Target, an ArnR1-like winged helix-turn-helix protein from TACK group archaea: MVDAMERRTRYDIYSDILETILRKGVSGITRISYGANLPVDRAKRAVAFLAERCLVKEEEYGGTRGYRLTARGGEFLQALKTVKKYLDSGLEE

Starting antibody Fv: VH: QVQLVQSGAEVRKPGASVTVSCKTSGYTSPHDRLVWVRQAPGQGLEWMGVINPLTGFSYFAQKFKGRVTLTRDTSTSTVFMELSSLRSDDTAIYYCARFIDGYPLLDGDEYDDFWGQGTLVTVSS VL: DIVMTQSPLSLPVTPGEAASISCRSSQSLLFDEGNDYLDWYLQKPGQSPQLLIYLASNRATGVPHRFSGSGSGTEFTLKISRVEAEDVGVYYCMQDLSEDTFGQGTKVEIK

Backbone model:
Amino acid sequence: MVDAMERRTRYDIYSDILETILRKGVSGITRISYGANLPVDRAKRAVAFLAERCLVKEEEYGGTRGYRLTARGGEFLQALKTVKKYLDSGLEE
Amino acid sequence: QVQLVQSGAEVRKPGASVTVSCKTSGYTSPHDRLVWVRQAPGQGLEWMGVINPLTGFSYFAQKFKGRVTLTRDTSTSTVFMELSSLRSDDTAIYYCARFIDGYPLLDGDEYDDFWGQGTLVTVSS
Amino acid sequence: DIVMTQSPLSLPVTPGEAASISCRSSQSLLFDEGNDYLDWYLQKPGQSPQLLIYLASNRATGVPHRFSGSGSGTEFTLKISRVEAEDVGVYYCMQDLSEDTFGQGTKVEIK
């Protein structure tokens, strides 16, 4: 596989990003890249998508750019976890 | 100054539940997270989970998923950790802790952490 | 999970001597522009843990200069240049790159 990443759906990737921000608080792109196991350029595009939908919020502190989880982003993360639970049922019990 | 004050020691029987509270005072930031760490007697530290005290969203270490619940009451600046289906190996001191400034993204004052005083939970028959 | 391994687990010292504690991680903690996501904590007897060193080498607020951290990647060292009686306790390294995990602790005590 050219991409060494597991075969995640787009929504699995969003869930991993949002969980990283939930666990670590305000996070920059490189911490998000690590936490979601994505190359930096892919993490940037995914985070831009999430920011456009107000699921994360970009903030600047001391010239450094960070992203925090919004209430909408947290709700979205919980919805993704719920969907995943149903899709995993009966497959790996 | 930031302070975290936890509820008092608890004794429970196996199979019961316990709730430990953690009240924060002083400086508060929407970027903060409140973590829970426990320490069994004579053992090291074990991370349990994290909650954003403003939004209430939480994440749990996989070991505790299904048994731990974190909630908060924003009006009192208090977070609650409930651990259910207690076993004797859940006997530990439970700490809440808070980090105000984030690595290396936030330009705050010097990096600090703040810890509650710990709450001993004893599970015995 | 990233495993953190400390050595020694017990370190008896004479006041005024230097002390050195090692911490090894199962994966590199070096990430984003040269930061190593490794912290050191001290838990004095009967107290909550307190941060000593963050990002491998930076002293937290109020930490005496006799404490210093070094290392990068998978190997890190905490040094106390001249141990004082108040430095007794258990020292933990912790990685902050993924889900926080702690080393086993190193008990420093006066011999």
């Amino acid at each position: 596989m050219v991409d060494a990443m597991e075969r995640r759906t787009r929504y699995d990737i969003y869930s991993d990003i949002l969980e990283t921000i939930l666990r670590k608080g305000v996070s920059g792109i490189t911490r998000i890249s690590y936490g979601a196991n994505l190359p930096v350029d892919r993490a940037k595009r995914a985070v831009a998508f999430l920011a456009e939908r107000c699921l994360v919020k970009e903030e600047e502190y001391g010239g450094t750019r960070g992203y925090r989880l919004t209430a909408r982003g947290g709700e979205f993360l919980q919805a993704l976890k719920t969907v995943k639970k149903y899709l995993d049922s009966g497959l790996e019990e | 100054q930031v302070q975290l004050v936890q509820s008092g020691a608890e004794v429970r029987k196996p199979g019961a539940s316990v709730t430990v509270s953690c009240k924060t005072s002083g400086y508060t930031s929407p970027h903060d997270r409140l973590v829970w760490v426990r320490q069994a007697p004579g053992q090291g530290l074990e991370w349990m989970g994290v909650i954003n005290p403003l939004t209430g969203f939480s994440y749990f270490a996989q070991k505790f998923k299904g048994r731990v619940t974190l909630t908060r009451d924003t009006s009192t600046s208090t977070v609650f950790m409930e651990l259910s289906s207690l076993r004797s190996d859940d006997t530990a001191i439970y700490y809440c802790a808070r980090f105000i400034d984030g690595y290396p993204l936030l330009d705050g004052d010097e990096y600090d952490d703040f810890w509650g005083q710990g709450t001993l939970v004893t599970v015995s028959s | 999970d990233i495993v953190m391994t400390q050595s020694p687990l017990s370190l008896p010292v004479t006041p005024g001597e230097a002390a050195s504690i090692s911490c090894r991680s199962s994966q590199s903690l070096l990430f984003d522009e040269g930061n190593d996501y490794l912290d050191w904590y001290l838990q004095k007897p009967g107290q909550s843990p307190q941060l000593l060193i963050y990002l491998a080498s930076n002293r937290a607020t109020g930490v005496p200069h006799r404490f210093s951290g070094s290392g990068s990647g998978t190997e890190f060292t905490l040094k106390i240049s001249r141990v004082e009686a108040e430095d007794v306790g258990v020292y933990y390294c912790m990685q902050d790159l993924s889900e926080d995990t702690f080393g086993q602790g190193t008990k420093v005590e006066i011999k």

The site spans the target's Glu19 to Tyr34 and Tyr61 to Gln78, and includes the basic Arg23, Lys24 and Arg31. HC and LC mark the antibody's heavy and light chains, each numbered sequentially. Every structure and binding effect here is computed, not measured. Each design is compared with the parent sequence, the best so far.

Problem: Does lysine in place of HC Phe57 improve predicted binding?

Solution: No, it is predicted to weaken. Phe57 lies against the target's Gly74, Glu75 and Gln78. The design has no reliable pose, but a flexible, charged chain probably covers this helix less well than a flat ring.

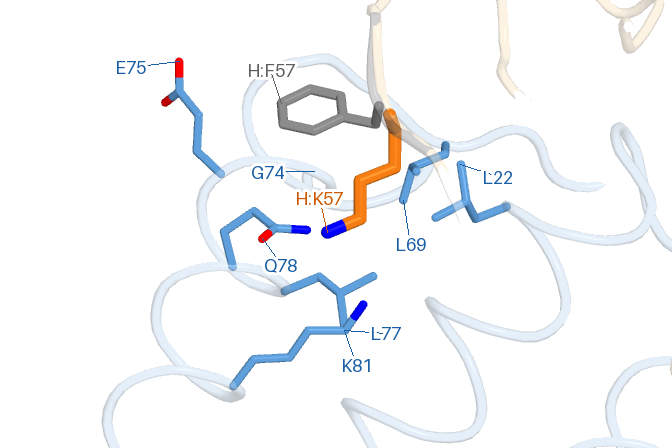
Lysine (orange) in place of HC Phe57 (gray), overlaid on the parent pose with target Gly74, Glu75 and Gln78 (blue). Each close-up shows one of several predicted models, with close polar atoms joined by dashes; the description keeps to bonds found in a majority of the models.

Problem: Describe the change in predicted affinity from phenylalanine in place of HC Tyr103.

Solution: Predicted affinity rises, and the replacement is kept. Tyr103 only grazes target Arg31, whereas phenylalanine settles against Val26, Tyr61, Thr64, Arg65 and Gly66. HC Asp101 also gains packing and a backbone hydrogen bond with target Val26. Shedding the hydroxyl may make the ring easier to bury.

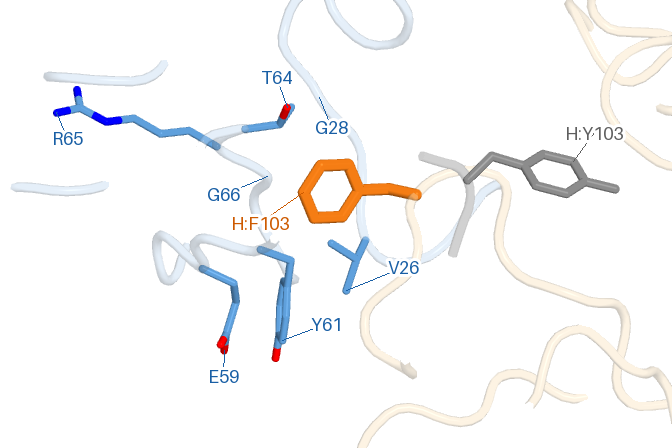
Phenylalanine in place of HC Tyr103, with target Val26, Tyr61 and Thr64.

Problem: Is the antibody expected to bind more or less tightly with isoleucine in place of HC Leu34 and aspartate in place of LC Glu33?

Solution: Much less tightly, by prediction. Neither original residue steadily touches the target, and the new pose is uncertain, so contacts offer no explanation.

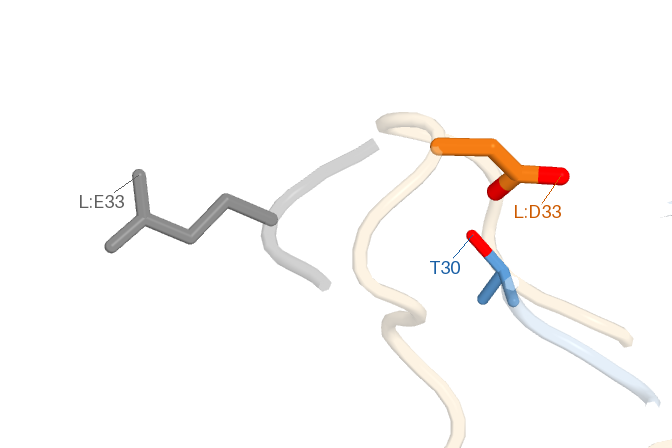
Aspartate in place of LC Glu33, overlaid near target Thr30.

Problem: Do valine in place of HC Asn52, aspartate in place of HC Tyr59, leucine in place of HC Phe103 and tryptophan in place of LC Leu97 help predicted binding?

Solution: No, predicted binding drops, with no dependable pose. Two packing rings disappear, including Tyr59, which covers the target's Glu19, Leu22 and Arg23. That may be the cost, though no replacement is isolated.

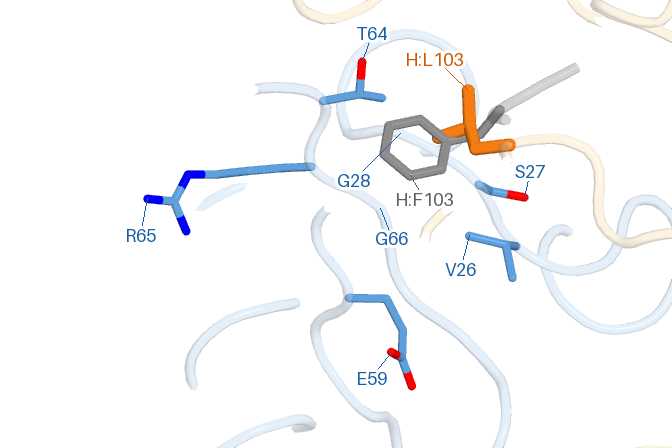
Leucine in place of HC Phe103, with target Val26, Thr64 and Arg65.

Problem: How does predicted affinity respond to glutamate in place of LC Asp96 and glutamine in place of LC Ser98?

Solution: It falls. Asp96 forms salt bridges and backbone hydrogen bonds with target Lys24 and Arg31, and Ser98 makes a backbone hydrogen bond with Lys24. Longer side chains may disturb this network, although the new pose is unresolved.

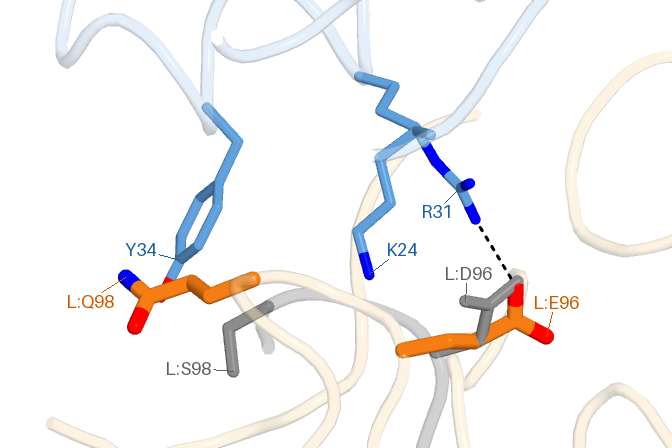
Glutamate and glutamine in place of LC Asp96 and Ser98, with target Lys24 and Arg31.

Problem: Is modelled binding stronger or weaker with only aspartate in place of LC Glu33?

Solution: Far weaker, in the model. This shortening alone could account for the earlier pair's loss. With no steady contact before and no trustworthy pose after, the cause is unclear.

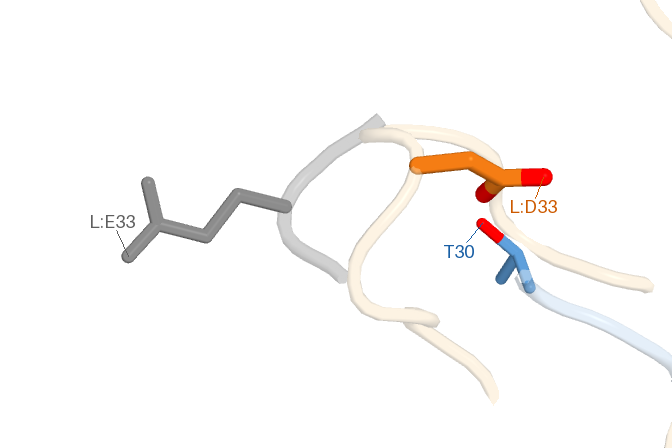
Aspartate in place of LC Glu33, laid on the parent pose beside target Thr30.

Problem: Does valine in place of LC Ser98 strengthen computed binding?

Solution: No, weaker binding is expected, and the pose is uncertain. A branched side chain may hinder the backbone hydrogen bond with target Lys24.

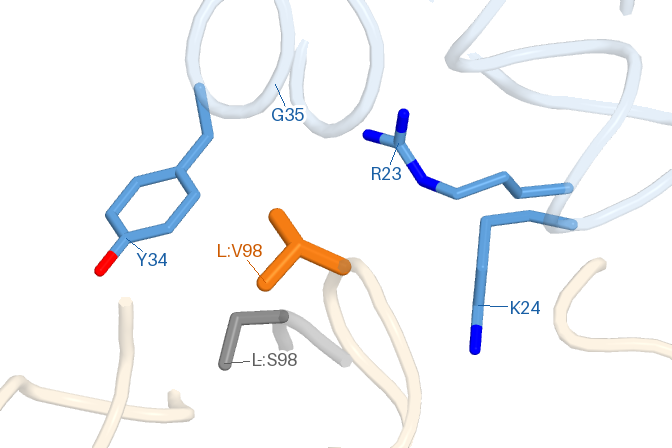
Valine in place of LC Ser98, with target Lys24 and Tyr34.

Problem: Describe the predicted effect of tryptophan in place of HC Tyr59, phenylalanine in place of HC Leu105, arginine in place of LC Phe31 and aspartate in place of LC Leu97.

Solution: Predicted affinity falls sharply, leaving no clear pose. Phe31 and Leu97 both rest on target Tyr34, so charges there plausibly spoil nonpolar packing, but the HC replacements may contribute.

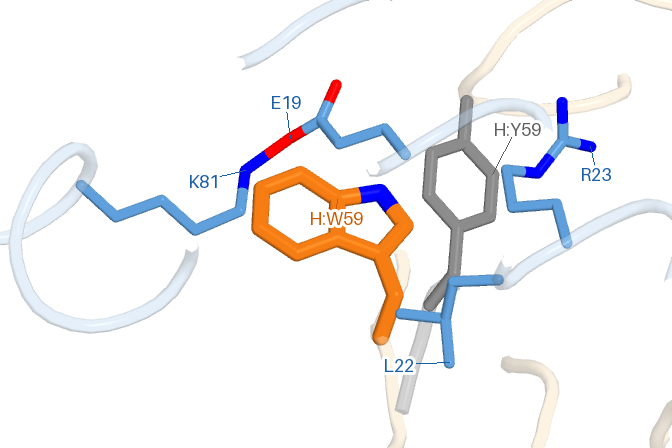
Tryptophan in place of HC Tyr59, with target Glu19, Leu22 and Arg23.

Problem: With arginine in place of LC Ser98, is the predicted grip on the target firmer or looser?

Solution: Much looser, the model suggests, without settling on a pose. Arginine presumably brings both bulk and a repelling charge near target Lys24.

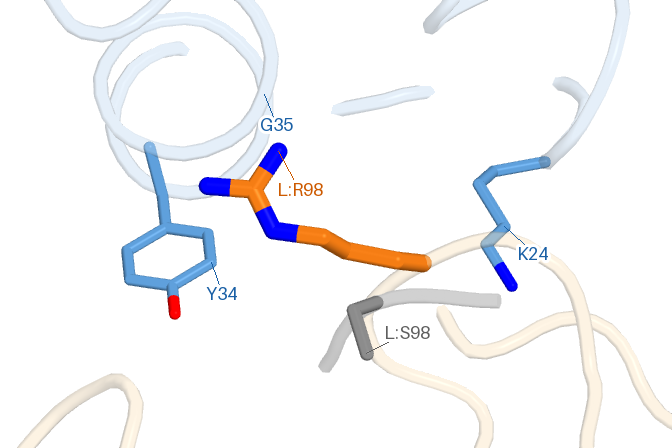
Arginine in place of LC Ser98, with target Lys24 and Tyr34.

Problem: Is tyrosine in place of LC Asp100 expected to improve binding?

Solution: No, predicted binding drops steeply. The pose is unreliable, but neutral tyrosine cannot reproduce the salt bridge with target Lys24, a likely explanation.

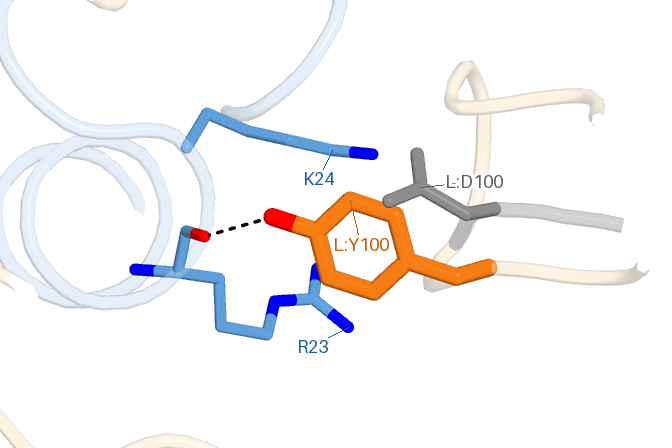
Tyrosine in place of LC Asp100, with target Arg23 and Lys24.

Problem: What happens to predicted affinity with isoleucine in place of HC Thr55 and threonine in place of HC Glu110?

Solution: It rises greatly, and both are carried forward. Thr55 meets only target Ala71, while the larger, nonpolar isoleucine covers Leu69 and Thr70 too. Position 110 makes no steady contact either way. Added packing is a plausible cause, though neither replacement is tested alone.

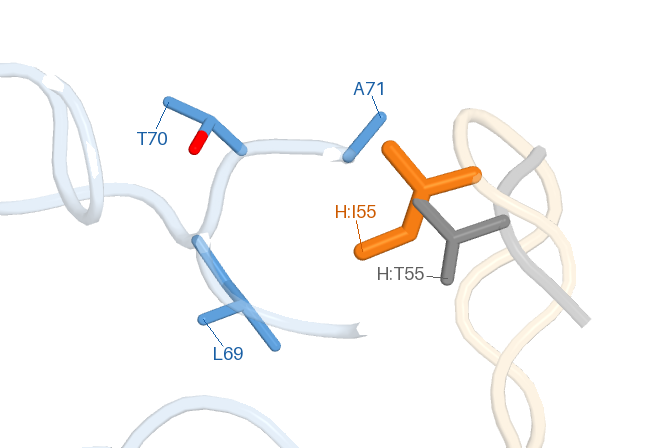
Isoleucine in place of HC Thr55, with target Leu69, Thr70 and Ala71.

Problem: Is computed binding stronger or weaker with alanine in place of HC Ser58, arginine in place of HC Leu105, asparagine in place of LC Asp36 and glycine in place of LC Ser98?

Solution: Stronger, by prediction, and all four enter the parent sequence. Gly98 keeps the backbone hydrogen bond with target Lys24, position 58 still brushes Leu22, and Arg105 and Asn36 make no steady contact. These contacts do not explain the gain.

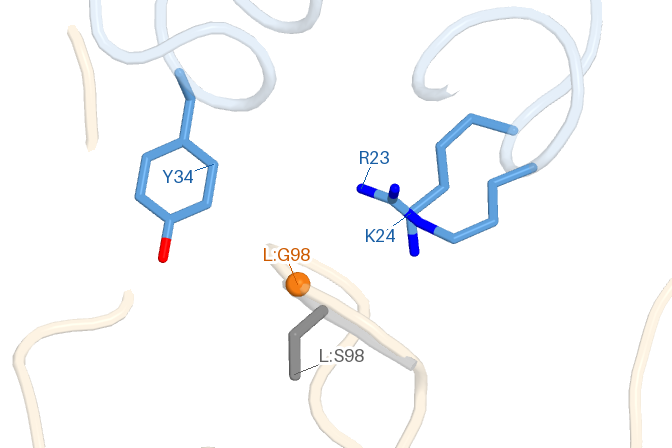
Glycine in place of LC Ser98, with target Lys24 and Tyr34.

Problem: Does tyrosine in place of HC Arg33 tighten modelled binding?

Solution: No, a large loss is predicted. Despite their like charges, Arg33 lies against target Lys24, and it hydrogen-bonds to the backbone of Arg23. Tyrosine instead meets Leu22 and Gly25, while HC Asp32 loses its hold on target Gly25 and Val26. The lost hydrogen bonds apparently outweigh any relief of repulsion.

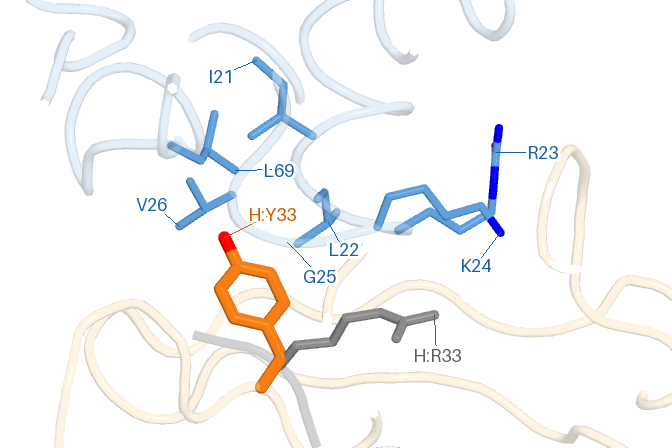
Tyrosine in place of HC Arg33, with target Leu22 through Gly25.

Problem: Describe the change in predicted affinity from valine in place of HC Pro30 and asparagine in place of LC Leu97.

Solution: It falls steeply. Val30 gains contact with target Arg68, and Asn97 trades packing on Tyr34 for hydrogen bonds with Lys24 and Arg31. HC Asp32 again releases target Gly25 and Val26. The new contacts seem not to repay these losses.

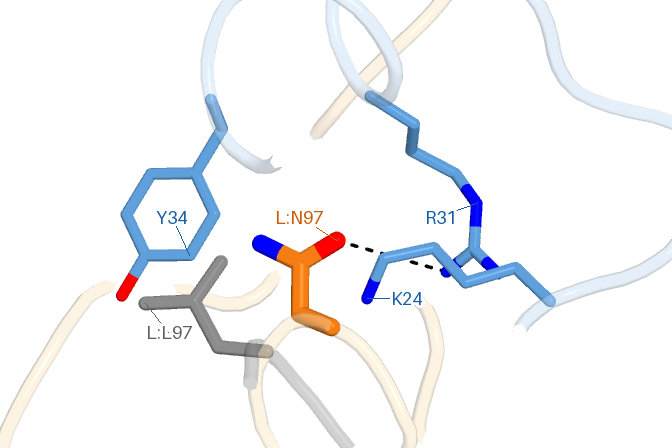
Asparagine in place of LC Leu97, with target Lys24, Arg31 and Tyr34.

Problem: Is the antibody predicted to gain or lose affinity with methionine in place of HC Asn52?

Solution: It loses a great deal, as modelled. Asn52 lightly touches target Leu22 and Leu69. Methionine presses on Leu22, but HC Ile55 loses target Leu69 and HC Asp32 loses Gly25 and Val26. Asparagine may help hold its neighbours in position.

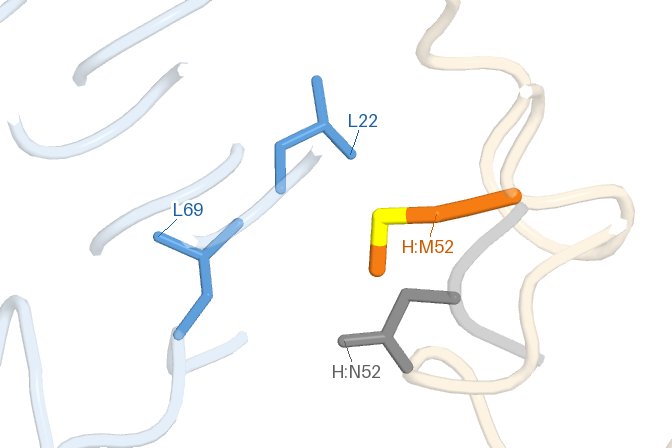
Methionine in place of HC Asn52, with target Leu22 and Leu69.

Problem: Do serine in place of HC Asn52, glutamine in place of HC Phe103, leucine in place of LC Phe31 and arginine in place of LC Tyr37 improve computed binding?

Solution: No, predicted binding is much weaker. Gln103 hydrogen-bonds to target Thr64 but retains packing only on Tyr61. Arg37 puts a like charge beside target Arg31, where tyrosine packed, and the HC Asp32 contacts with Gly25 and Val26 vanish. Any of these could contribute.

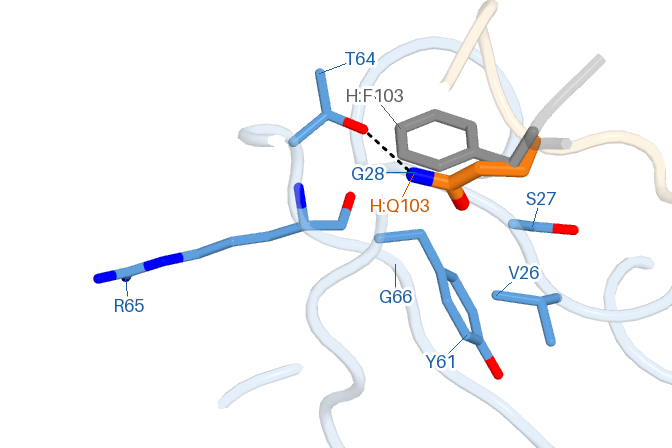
Glutamine in place of HC Phe103, with target Tyr61 and Thr64.

The best design, predicted to bind far better than the start, carries HC Ile55, Ala58, Phe103, Arg105 and Thr110 with LC Asn36 and Gly98: VH: QVQLVQSGAEVRKPGASVTVSCKTSGYTSPHDRLVWVRQAPGQGLEWMGVINPLIGFAYFAQKFKGRVTLTRDTSTSTVFMELSSLRSDDTAIYYCARFIDGFPRLDGDTYDDFWGQGTLVTVSS VL: DIVMTQSPLSLPVTPGEAASISCRSSQSLLFDEGNNYLDWYLQKPGQSPQLLIYLASNRATGVPHRFSGSGSGTEFTLKISRVEAEDVGVYYCMQDLGEDTFGQGTKVEIK

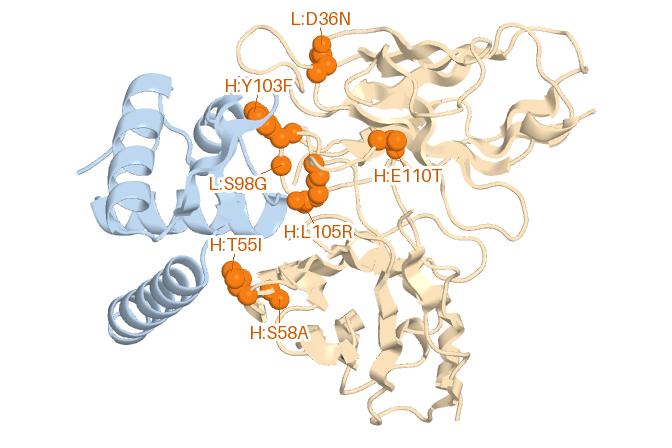
The final complex, with the target pale blue, the antibody pale orange and replaced side chains as orange spheres.

The predictions favor aspartates at LC 96 and 100 facing the target's Lys24 and Arg31, with a small residue at LC 98. They favor rings at HC 57 and 59 against the target's helices, phenylalanine at HC 103 against Tyr61 to Gly66, and isoleucine at HC 55 over Leu69 to Ala71. Nonpolar LC Phe31 and Leu97 cover target Tyr34, while HC Asp32 and Arg33 hold the backbone at Val26 and Arg23.

They disfavor bulk at LC 98, new positive charges beside target Lys24 or Arg31, and polar replacements for packing residues. HC Asn52 and LC Glu33 also appear best left alone, despite making little or no contact.